A methionine on one helix offers a greasy, flexible side chain to any binder approaching this site, with a tyrosine nearby and an aspartate-rich loop alongside. The target is a TetR family transcriptional regulator from Junduvirus, possibly just one domain of it, and the binder is a nanobody. Every structure and binding outcome here is computed, not measured.

Target sequence: MTPVSYTNLNKLLLIRDIQDIAKTYINDDRSCRWIWKNKIADVYHIGYVTFMNYISVPSINAKIDEAIAKRESLNTKFKY

Starting nanobody: EVQLVESGGGLVQAGGSLRLSCVASGITDYGHSSAWYRQPPGNERDWVATIGVRGTDYADSVKGRFTVSRDNAKNTLYLQMNSLEPEDTATYYCWDFSRSIWGQGTLVTVSS

A model of the two together, with the target as the first chain:
Amino acid sequence: MTPVSYTNLNKLLLIRDIQDIAKTYINDDRSCRWIWKNKIADVYHIGYVTFMNYISVPSINAKIDEAIAKRESLNTKFKY
Amino acid sequence: EVQLVESGGGLVQAGGSLRLSCVASGITDYGHSSAWYRQPPGNERDWVATIGVRGTDYADSVKGRFTVSRDNAKNTLYLQMNSLEPEDTATYYCWDFSRSIWGQGTLVTVSS
């Protein structure tokens, strides 16, 4: 699996927000298309296929932690 | 512990058909929020089809060729793949949205 770009920390955070929303609303009565249409499309302005792919990204917290660590490593090089 | 196991993959000629299965253990009501994804070699995992209580949904690239279905008595999700093309070559995964779990995948290779 090709990892998401580390220069896109904001995109990783967006994906996590969308995953958390999807987990909150999933149940026997609501389809993934219902969640996208009613909770995602108007707020995040993404299409349904993009939504379905974002909720499938594995290990999102680890990816975020890695992106943060990489950013902090670069900043440390230029401090003092 | 919930476990998903895919099977039914293999080598098939273009134009051929395969039926994939995903058997769930430890789930009492399989298929409520379940999907198939596929990962082509060297590419990201891509959504294929979803089945839930309110029906089925398909990616445009497979609509009319693939059919998702389920057998709740067997805790099994199916993906019938017809008119296969080389671009359908991928490892196919099932996904349980409510528990956020993946199967280990089954490889489908479509040769020209």

Numbering runs sequentially along each chain, with no antibody scheme. The methionine is the target's M52, and the nanobody meets it with framework residues Y37 and W47. Each round makes replacements in the incumbent, the best design so far.

## Round 1: D57A/F97L

Relative to the incumbent, D57A/F97L is predicted to weaken the association. Alanine cannot keep the salt bridge from CDR2's D57 to the target's R33, and leucine offers less surface than CDR3's F97, which lies against the target's I26, C32 and I55. No reliable pose emerges, and either change could be responsible.

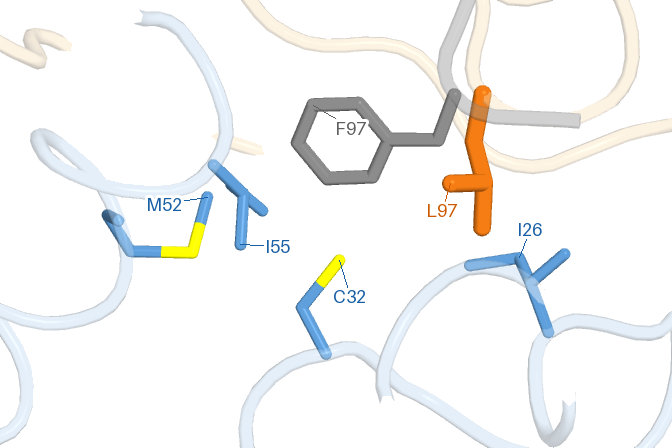
F97L, overlaid on the earlier pose near the target's I26, C32, M52 and I55, with the old side chain gray, the new one orange and target residues blue. Each close-up shows one of several predicted models, with close polar atoms joined by dashes; the description keeps to bonds found in a majority of the models.

## Round 2: H32Y/R54S

Under H32Y/R54S, predicted binding is worse. In the incumbent, CDR1's H32 hydrogen-bonds to the target's D28, and CDR2's R54 to the backbone of the target's D29. Disturbing both holds on this acidic loop may be too much, though the variant's placement is too uncertain to tell.

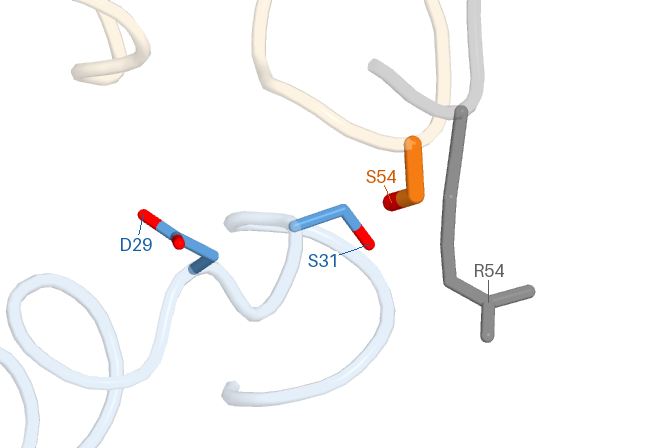
R54S beside the target's D29 and S31.

## Round 3: R54W/F97N

The binding outlook for R54W/F97N is likely negative. Tryptophan removes a positive charge beside the acidic loop, while asparagine puts a polar amide where a ring met hydrophobic side chains. Both are plausible costs, but no dependable pose is available to separate them.

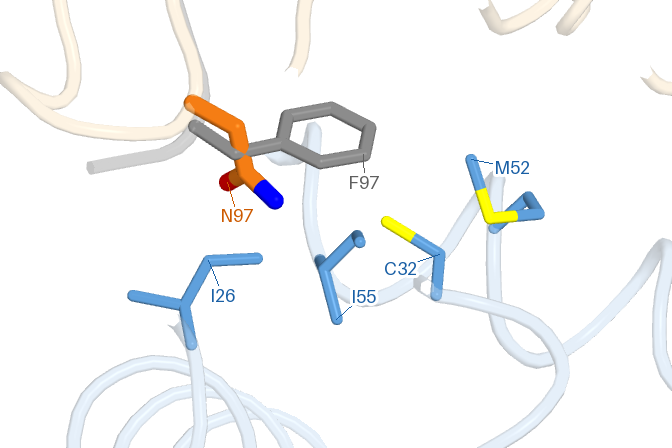
F97N, overlaid on the earlier pose near the target's I26, C32, M52 and I55.

## Round 4: V53L

Once V53L is made, the modelled interaction is about the same. This CDR2 residue rests against the target's D28 as either valine or leucine. Extra hydrocarbon probably has little to gain beside a carboxylate, and valine stays.

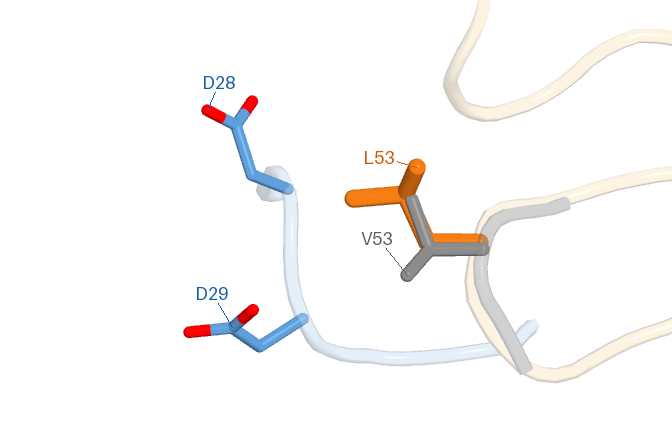
V53L beside the target's D28 and D29.

## Round 5: T50R/R54T

T50R/R54T leaves the predicted association roughly unaltered, but the nanobody sits differently. CDR2's T50 only grazed the target's M52, whereas the arginine lies against the target's I21 and T24. The new T54 leaves the acidic loop to hydrogen-bond with the target's D17 and Y44. This tie says little about either replacement in the original pose, and neither is kept.

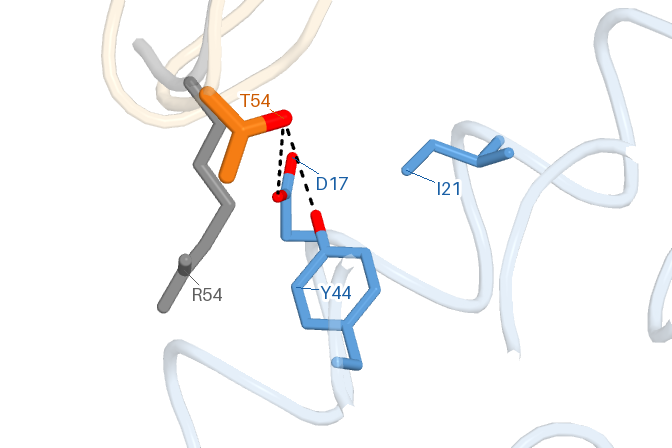
R54T with the target's D17, I21 and Y44, the old binder overlaid on the new pose.

## Round 6: S98K

Under S98K, predicted binding is better. Neither serine nor lysine holds a steady target contact at this CDR3 position, although the binder's Y37 gains a hydrogen bond to the target's S56. A positive charge may suit the nearby acidic loop, but direct contacts do not explain the gain. S98K joins the incumbent.

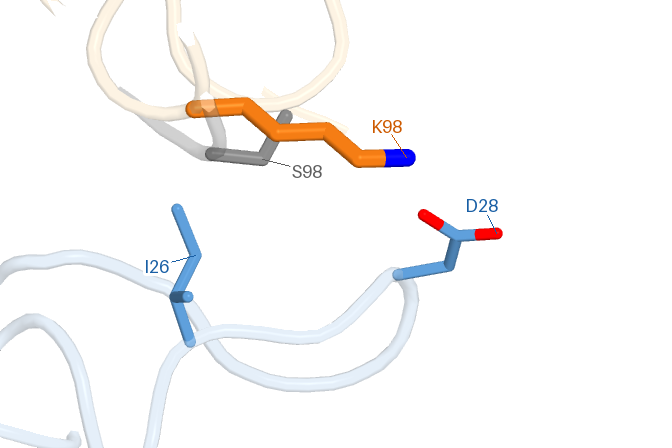
S98K near the target's I26 and D28.

## Round 7: T50F/D57E

For T50F/D57E, the binding forecast is unfavorable. Phenylalanine reaches the target's C32 and M52, while glutamate keeps the salt bridge to the target's R33 and leans on its Y48. The contacts look fuller, so they do not account for the decline. Enlarging both side chains may strain the fit.

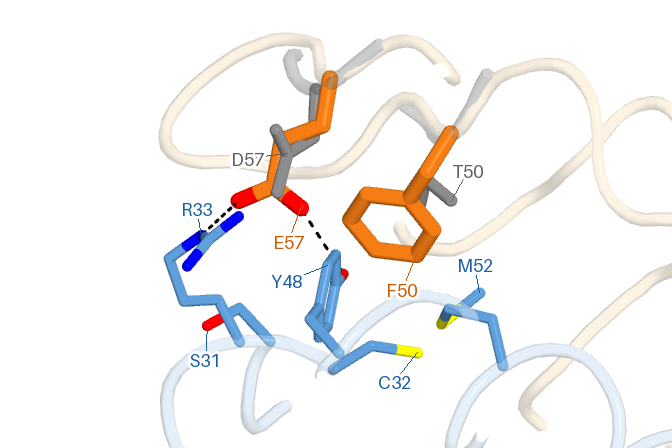
D57E and T50F among the target's S31, C32, R33, Y48 and M52.

## Round 8: R54L/F97W

With R54L/F97W in place, the predicted interaction is severely undermined, and no credible pose remains. Leucine cannot make the binder's side-chain hydrogen bond to the backbone of the target's D29. Tryptophan may be too big for the space F97 fills among the target's A22, I26, C32 and I55, though neither change is tested alone.

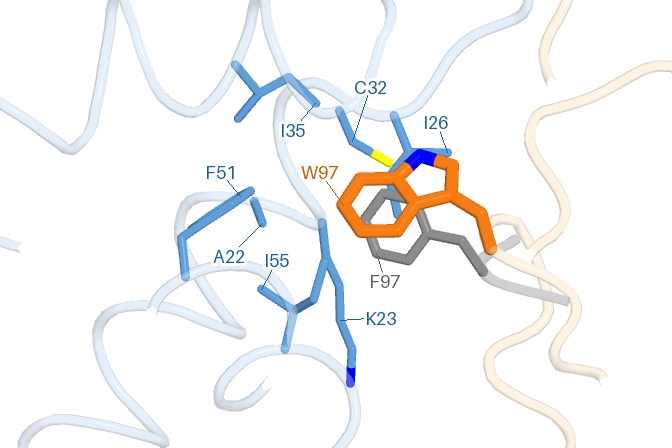
F97W among the target's A22, K23, I26, C32, I35, F51 and I55.

## Round 9: S33N/T50V

Relative to the incumbent, S33N/T50V strengthens the predicted association. CDR1's S33 merely brushed the target's I26, but asparagine sits against I26 and C32 and hydrogen-bonds to the target backbone at R30. Valine swaps threonine's hydroxyl for a methyl and settles onto the target's M52, a sensible hydrophobic match.

The binder's D57 also gains packing on the target's Y48, while the binder's D46 loses its hydrogen bond to the target's N53. Both replacements carry forward and share the credit.

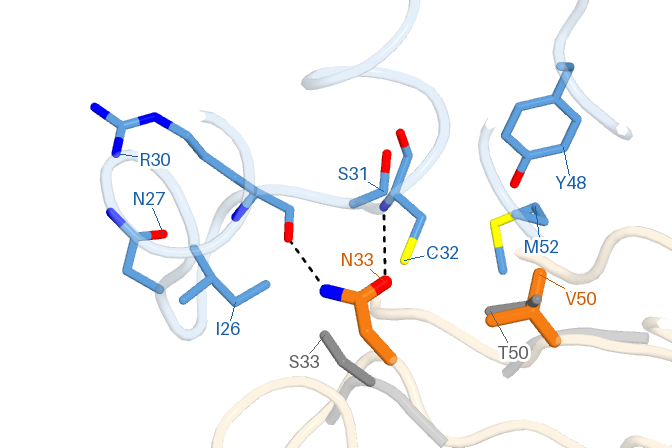
S33N and T50V with the target's I26, N27, R30, S31, C32, Y48 and M52.

## Round 10: V50P/D57W

Under V50P/D57W, computed binding is far worse, with no trustworthy pose. Proline may distort the backbone where valine met the target's M52. Tryptophan removes a carboxylate that both pairs with the target's R33 and hydrogen-bonds to its Y48.

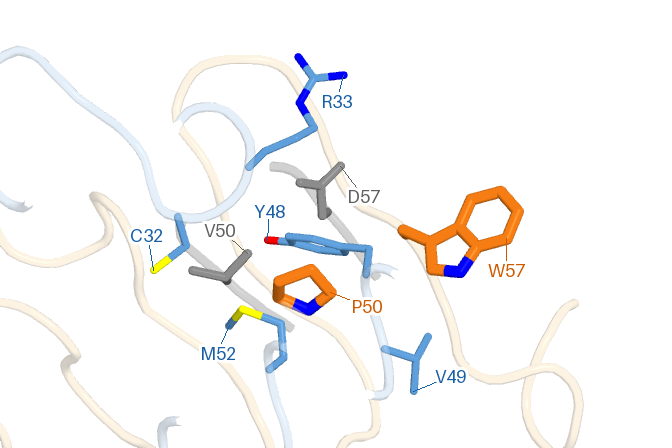
D57W and V50P near the target's C32, R33, Y48, V49 and M52.

## Round 11: D57I

The binding outlook for D57I is likely to be strongly negative. This single replacement is enough to leave the nanobody without a reliable pose. Isoleucine can make neither the salt bridge to the target's R33 nor the hydrogen bond to its Y48, suggesting that these polar links anchor the complex.

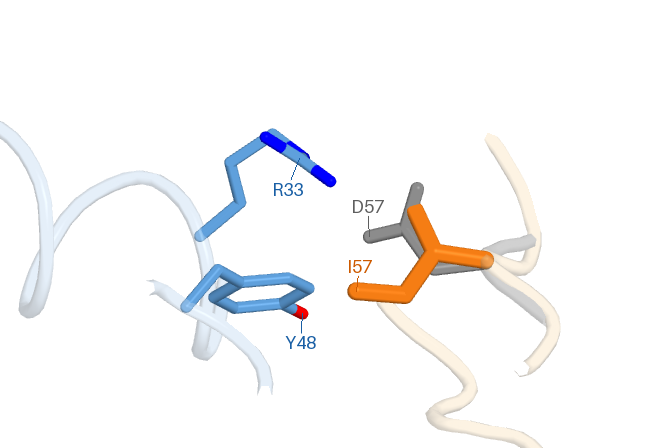
D57I, overlaid on the earlier pose beside the target's R33 and Y48.

## Round 12: V50Y/W95N

Once V50Y/W95N is made, the modelled interaction is undermined. Tyrosine keeps the target's M52, adds its S31 and C32, and hydrogen-bonds to the C32 backbone. Asparagine, however, gives up the packing of CDR3's W95 on the target's I55 and S56. Neighboring contacts reshuffle, and the binder's Y37 loses its bond to S56. The new contacts may not make up for the missing indole, or tyrosine may itself crowd the site.

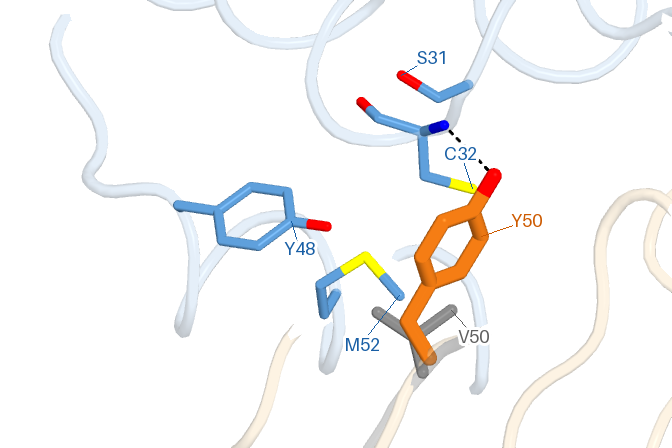
V50Y among the target's S31, C32, Y48 and M52.

## Round 13: N33Q/K98Y

N33Q/K98Y does not appreciably alter the predicted association. Glutamine keeps the bond to the target's R30 backbone, with its packing shifting from I26 and C32 to S31 and C32. The binder's K98, which in this incumbent forms a salt bridge with the target's D28, gives way to a ring against the target's I26. The binder's D46 also regains the target's N53. The trades appear to balance, and the incumbent stays.

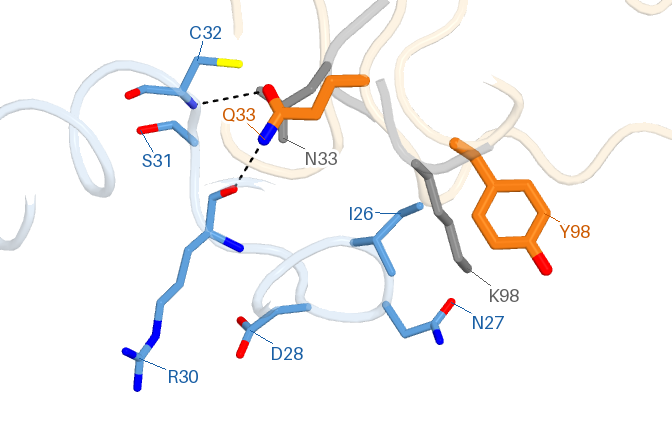
N33Q and K98Y along the target's I26, N27, D28, R30, S31 and C32.

## Round 14: V53L/K98Q

Under V53L/K98Q, predicted binding is essentially unaffected. Leucine makes fuller contact with the target's D28 than valine does, while glutamine drops lysine's salt bridge and only skims the target's I26 and D28. That bridge looks dispensable, but neither replacement is adopted.

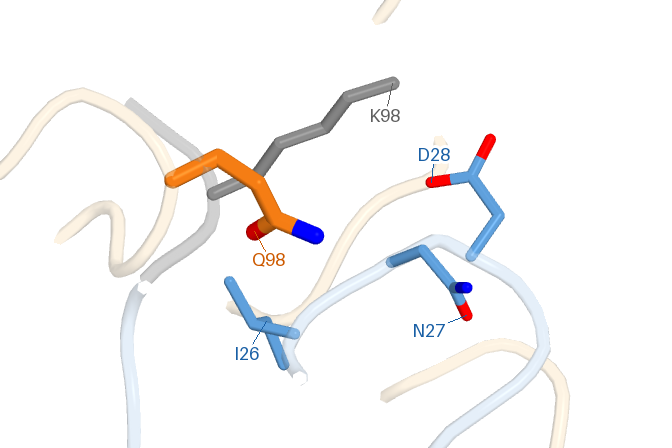
K98Q near the target's I26, N27 and D28.

## Round 15: V50A/W95S

For V50A/W95S, the binding forecast is sharply negative. Alanine hardly reaches the target's M52, and serine abandons its I55 and S56. The binder's N33, Y37 and F97 also lose contacts, with the target's C32, S56 and I26 respectively. Shrinking both hydrophobic side chains seems to loosen the surrounding interface.

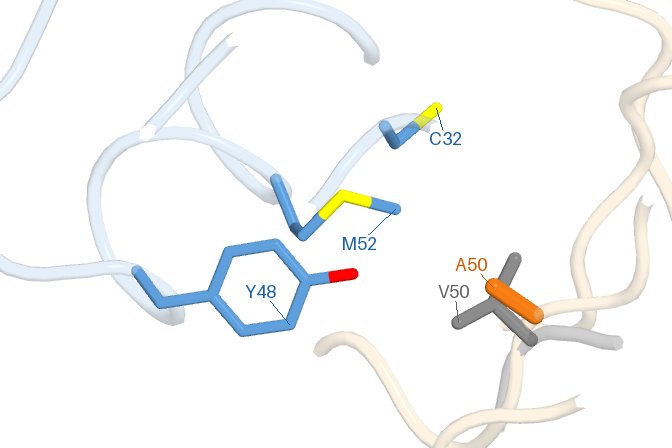
V50A near the target's C32, Y48 and M52.

## Round 16: D29H/S100Q

With D29H/S100Q in place, the predicted interaction is strengthened. The binder's D29, in CDR1, sat close to the target's D28, negative beside negative. Histidine makes no steady contact but presumably relieves that repulsion. In CDR3, glutamine extends along the target's K23, which serine scarcely reached. Either change could supply the gain, and both enter the incumbent.

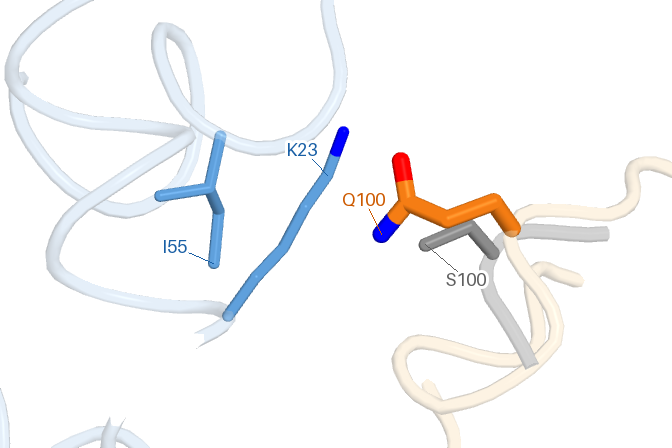
S100Q with the target's K23 and I55.

## Round 17: H32K/K98V

Relative to the incumbent, H32K/K98V is expected to weaken the association. The binder's H32 rested on the target's D28, and lysine finds no lasting partner despite its complementary charge. At binder position 98, lysine now lies against the target's I26, as does valine. The binder's Y37 loses its bond to the target's S56. Losing histidine's contact is a plausible cause, but it is not isolated.

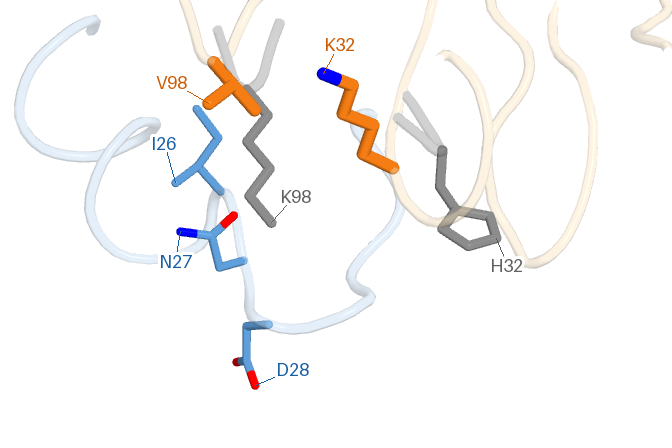
K98V and H32K near the target's I26, N27 and D28.

## Round 18: G52D/R99S

Under G52D/R99S, computed binding is better. CDR2's G52 had no steady contact, and aspartate gives it a side chain that rests on the target's S31. Neither arginine nor serine at CDR3 position 99 engages the target consistently. The added packing may help, though an indirect effect of removing arginine is also possible. Both replacements carry forward.

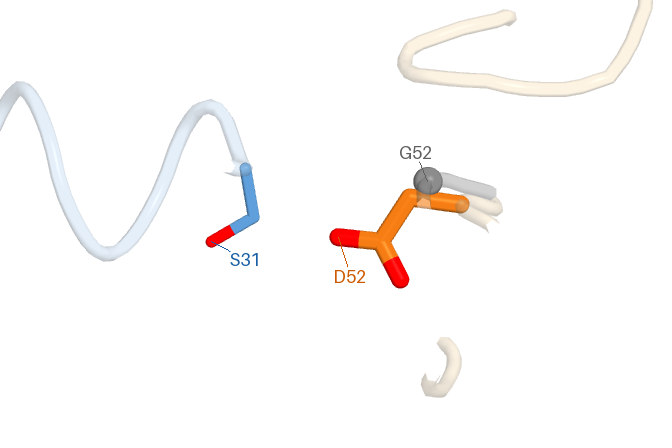
G52D beside the target's S31.

## Round 19: D57M

The binding outlook for D57M is likely to be much poorer. Methionine still lies against the target's R33 and Y48, but the salt bridge and hydrogen bond are gone. The binder's F97 picks up the target's I55, while the binder's Y37 and W102 lose their hydrogen bonds to the target's S56. Filling the space apparently cannot substitute for the carboxylate, so aspartate stays.

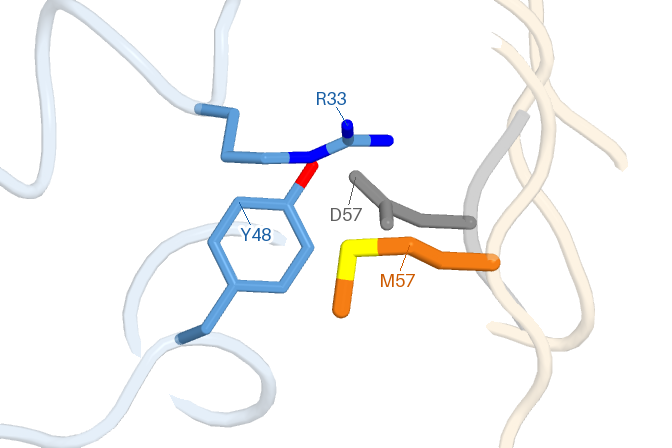
D57M beside the target's R33 and Y48.

## What this target wants

The best design is the round 18 incumbent, carrying D29H/S33N/T50V/G52D/S98K/R99S/S100Q. It is predicted to bind far better than the start, with a confidently modelled interface.

Final nanobody: EVQLVESGGGLVQAGGSLRLSCVASGITHYGHNSAWYRQPPGNERDWVAVIDVRGTDYADSVKGRFTVSRDNAKNTLYLQMNSLEPEDTATYYCWDFKSQIWGQGTLVTVSS

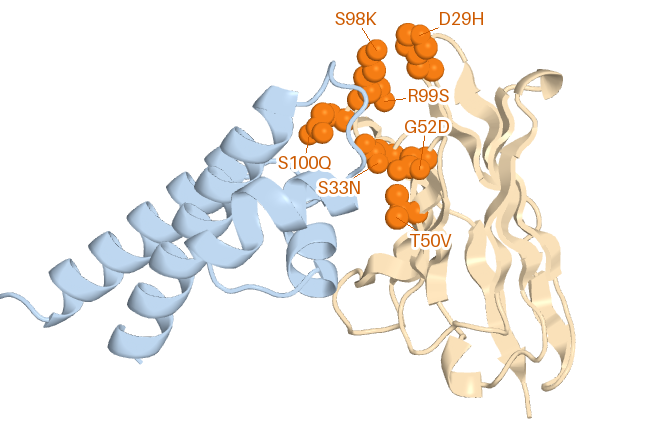
The whole final complex, with the target pale blue, the binder pale orange and side chains that differ from the start as orange spheres.

The predictions most clearly favor aspartate at binder position 57, paired with the target's R33 and Y48. Isoleucine and methionine are each very costly there, and even glutamate fares worse when combined with T50F.

They also favor a well-filled hydrophobic center. The binder's Y37, W47 and compact V50 cover the target's M52, W95 lies on the target's I55 and S56, and F97 meets its A22, I26 and I35. The binder's Y37 and W102 add hydrogen bonds to S56. Every variant replacing W95 or F97, or putting alanine, proline or an aromatic at binder position 50, does worse, though always alongside another change.

Around the rim, the favored designs have an amide at binder position 33 to hydrogen-bond with the target's R30 backbone, D52 against the target's S31, Q100 against its K23, and H32 along its acidic loop. Binder positions 53 and 98 look more forgiving. The predictions argue for avoiding a negative charge at binder position 29, next to the target's D28, and above all for avoiding a hydrophobic substitute for the aspartate facing the target's R33.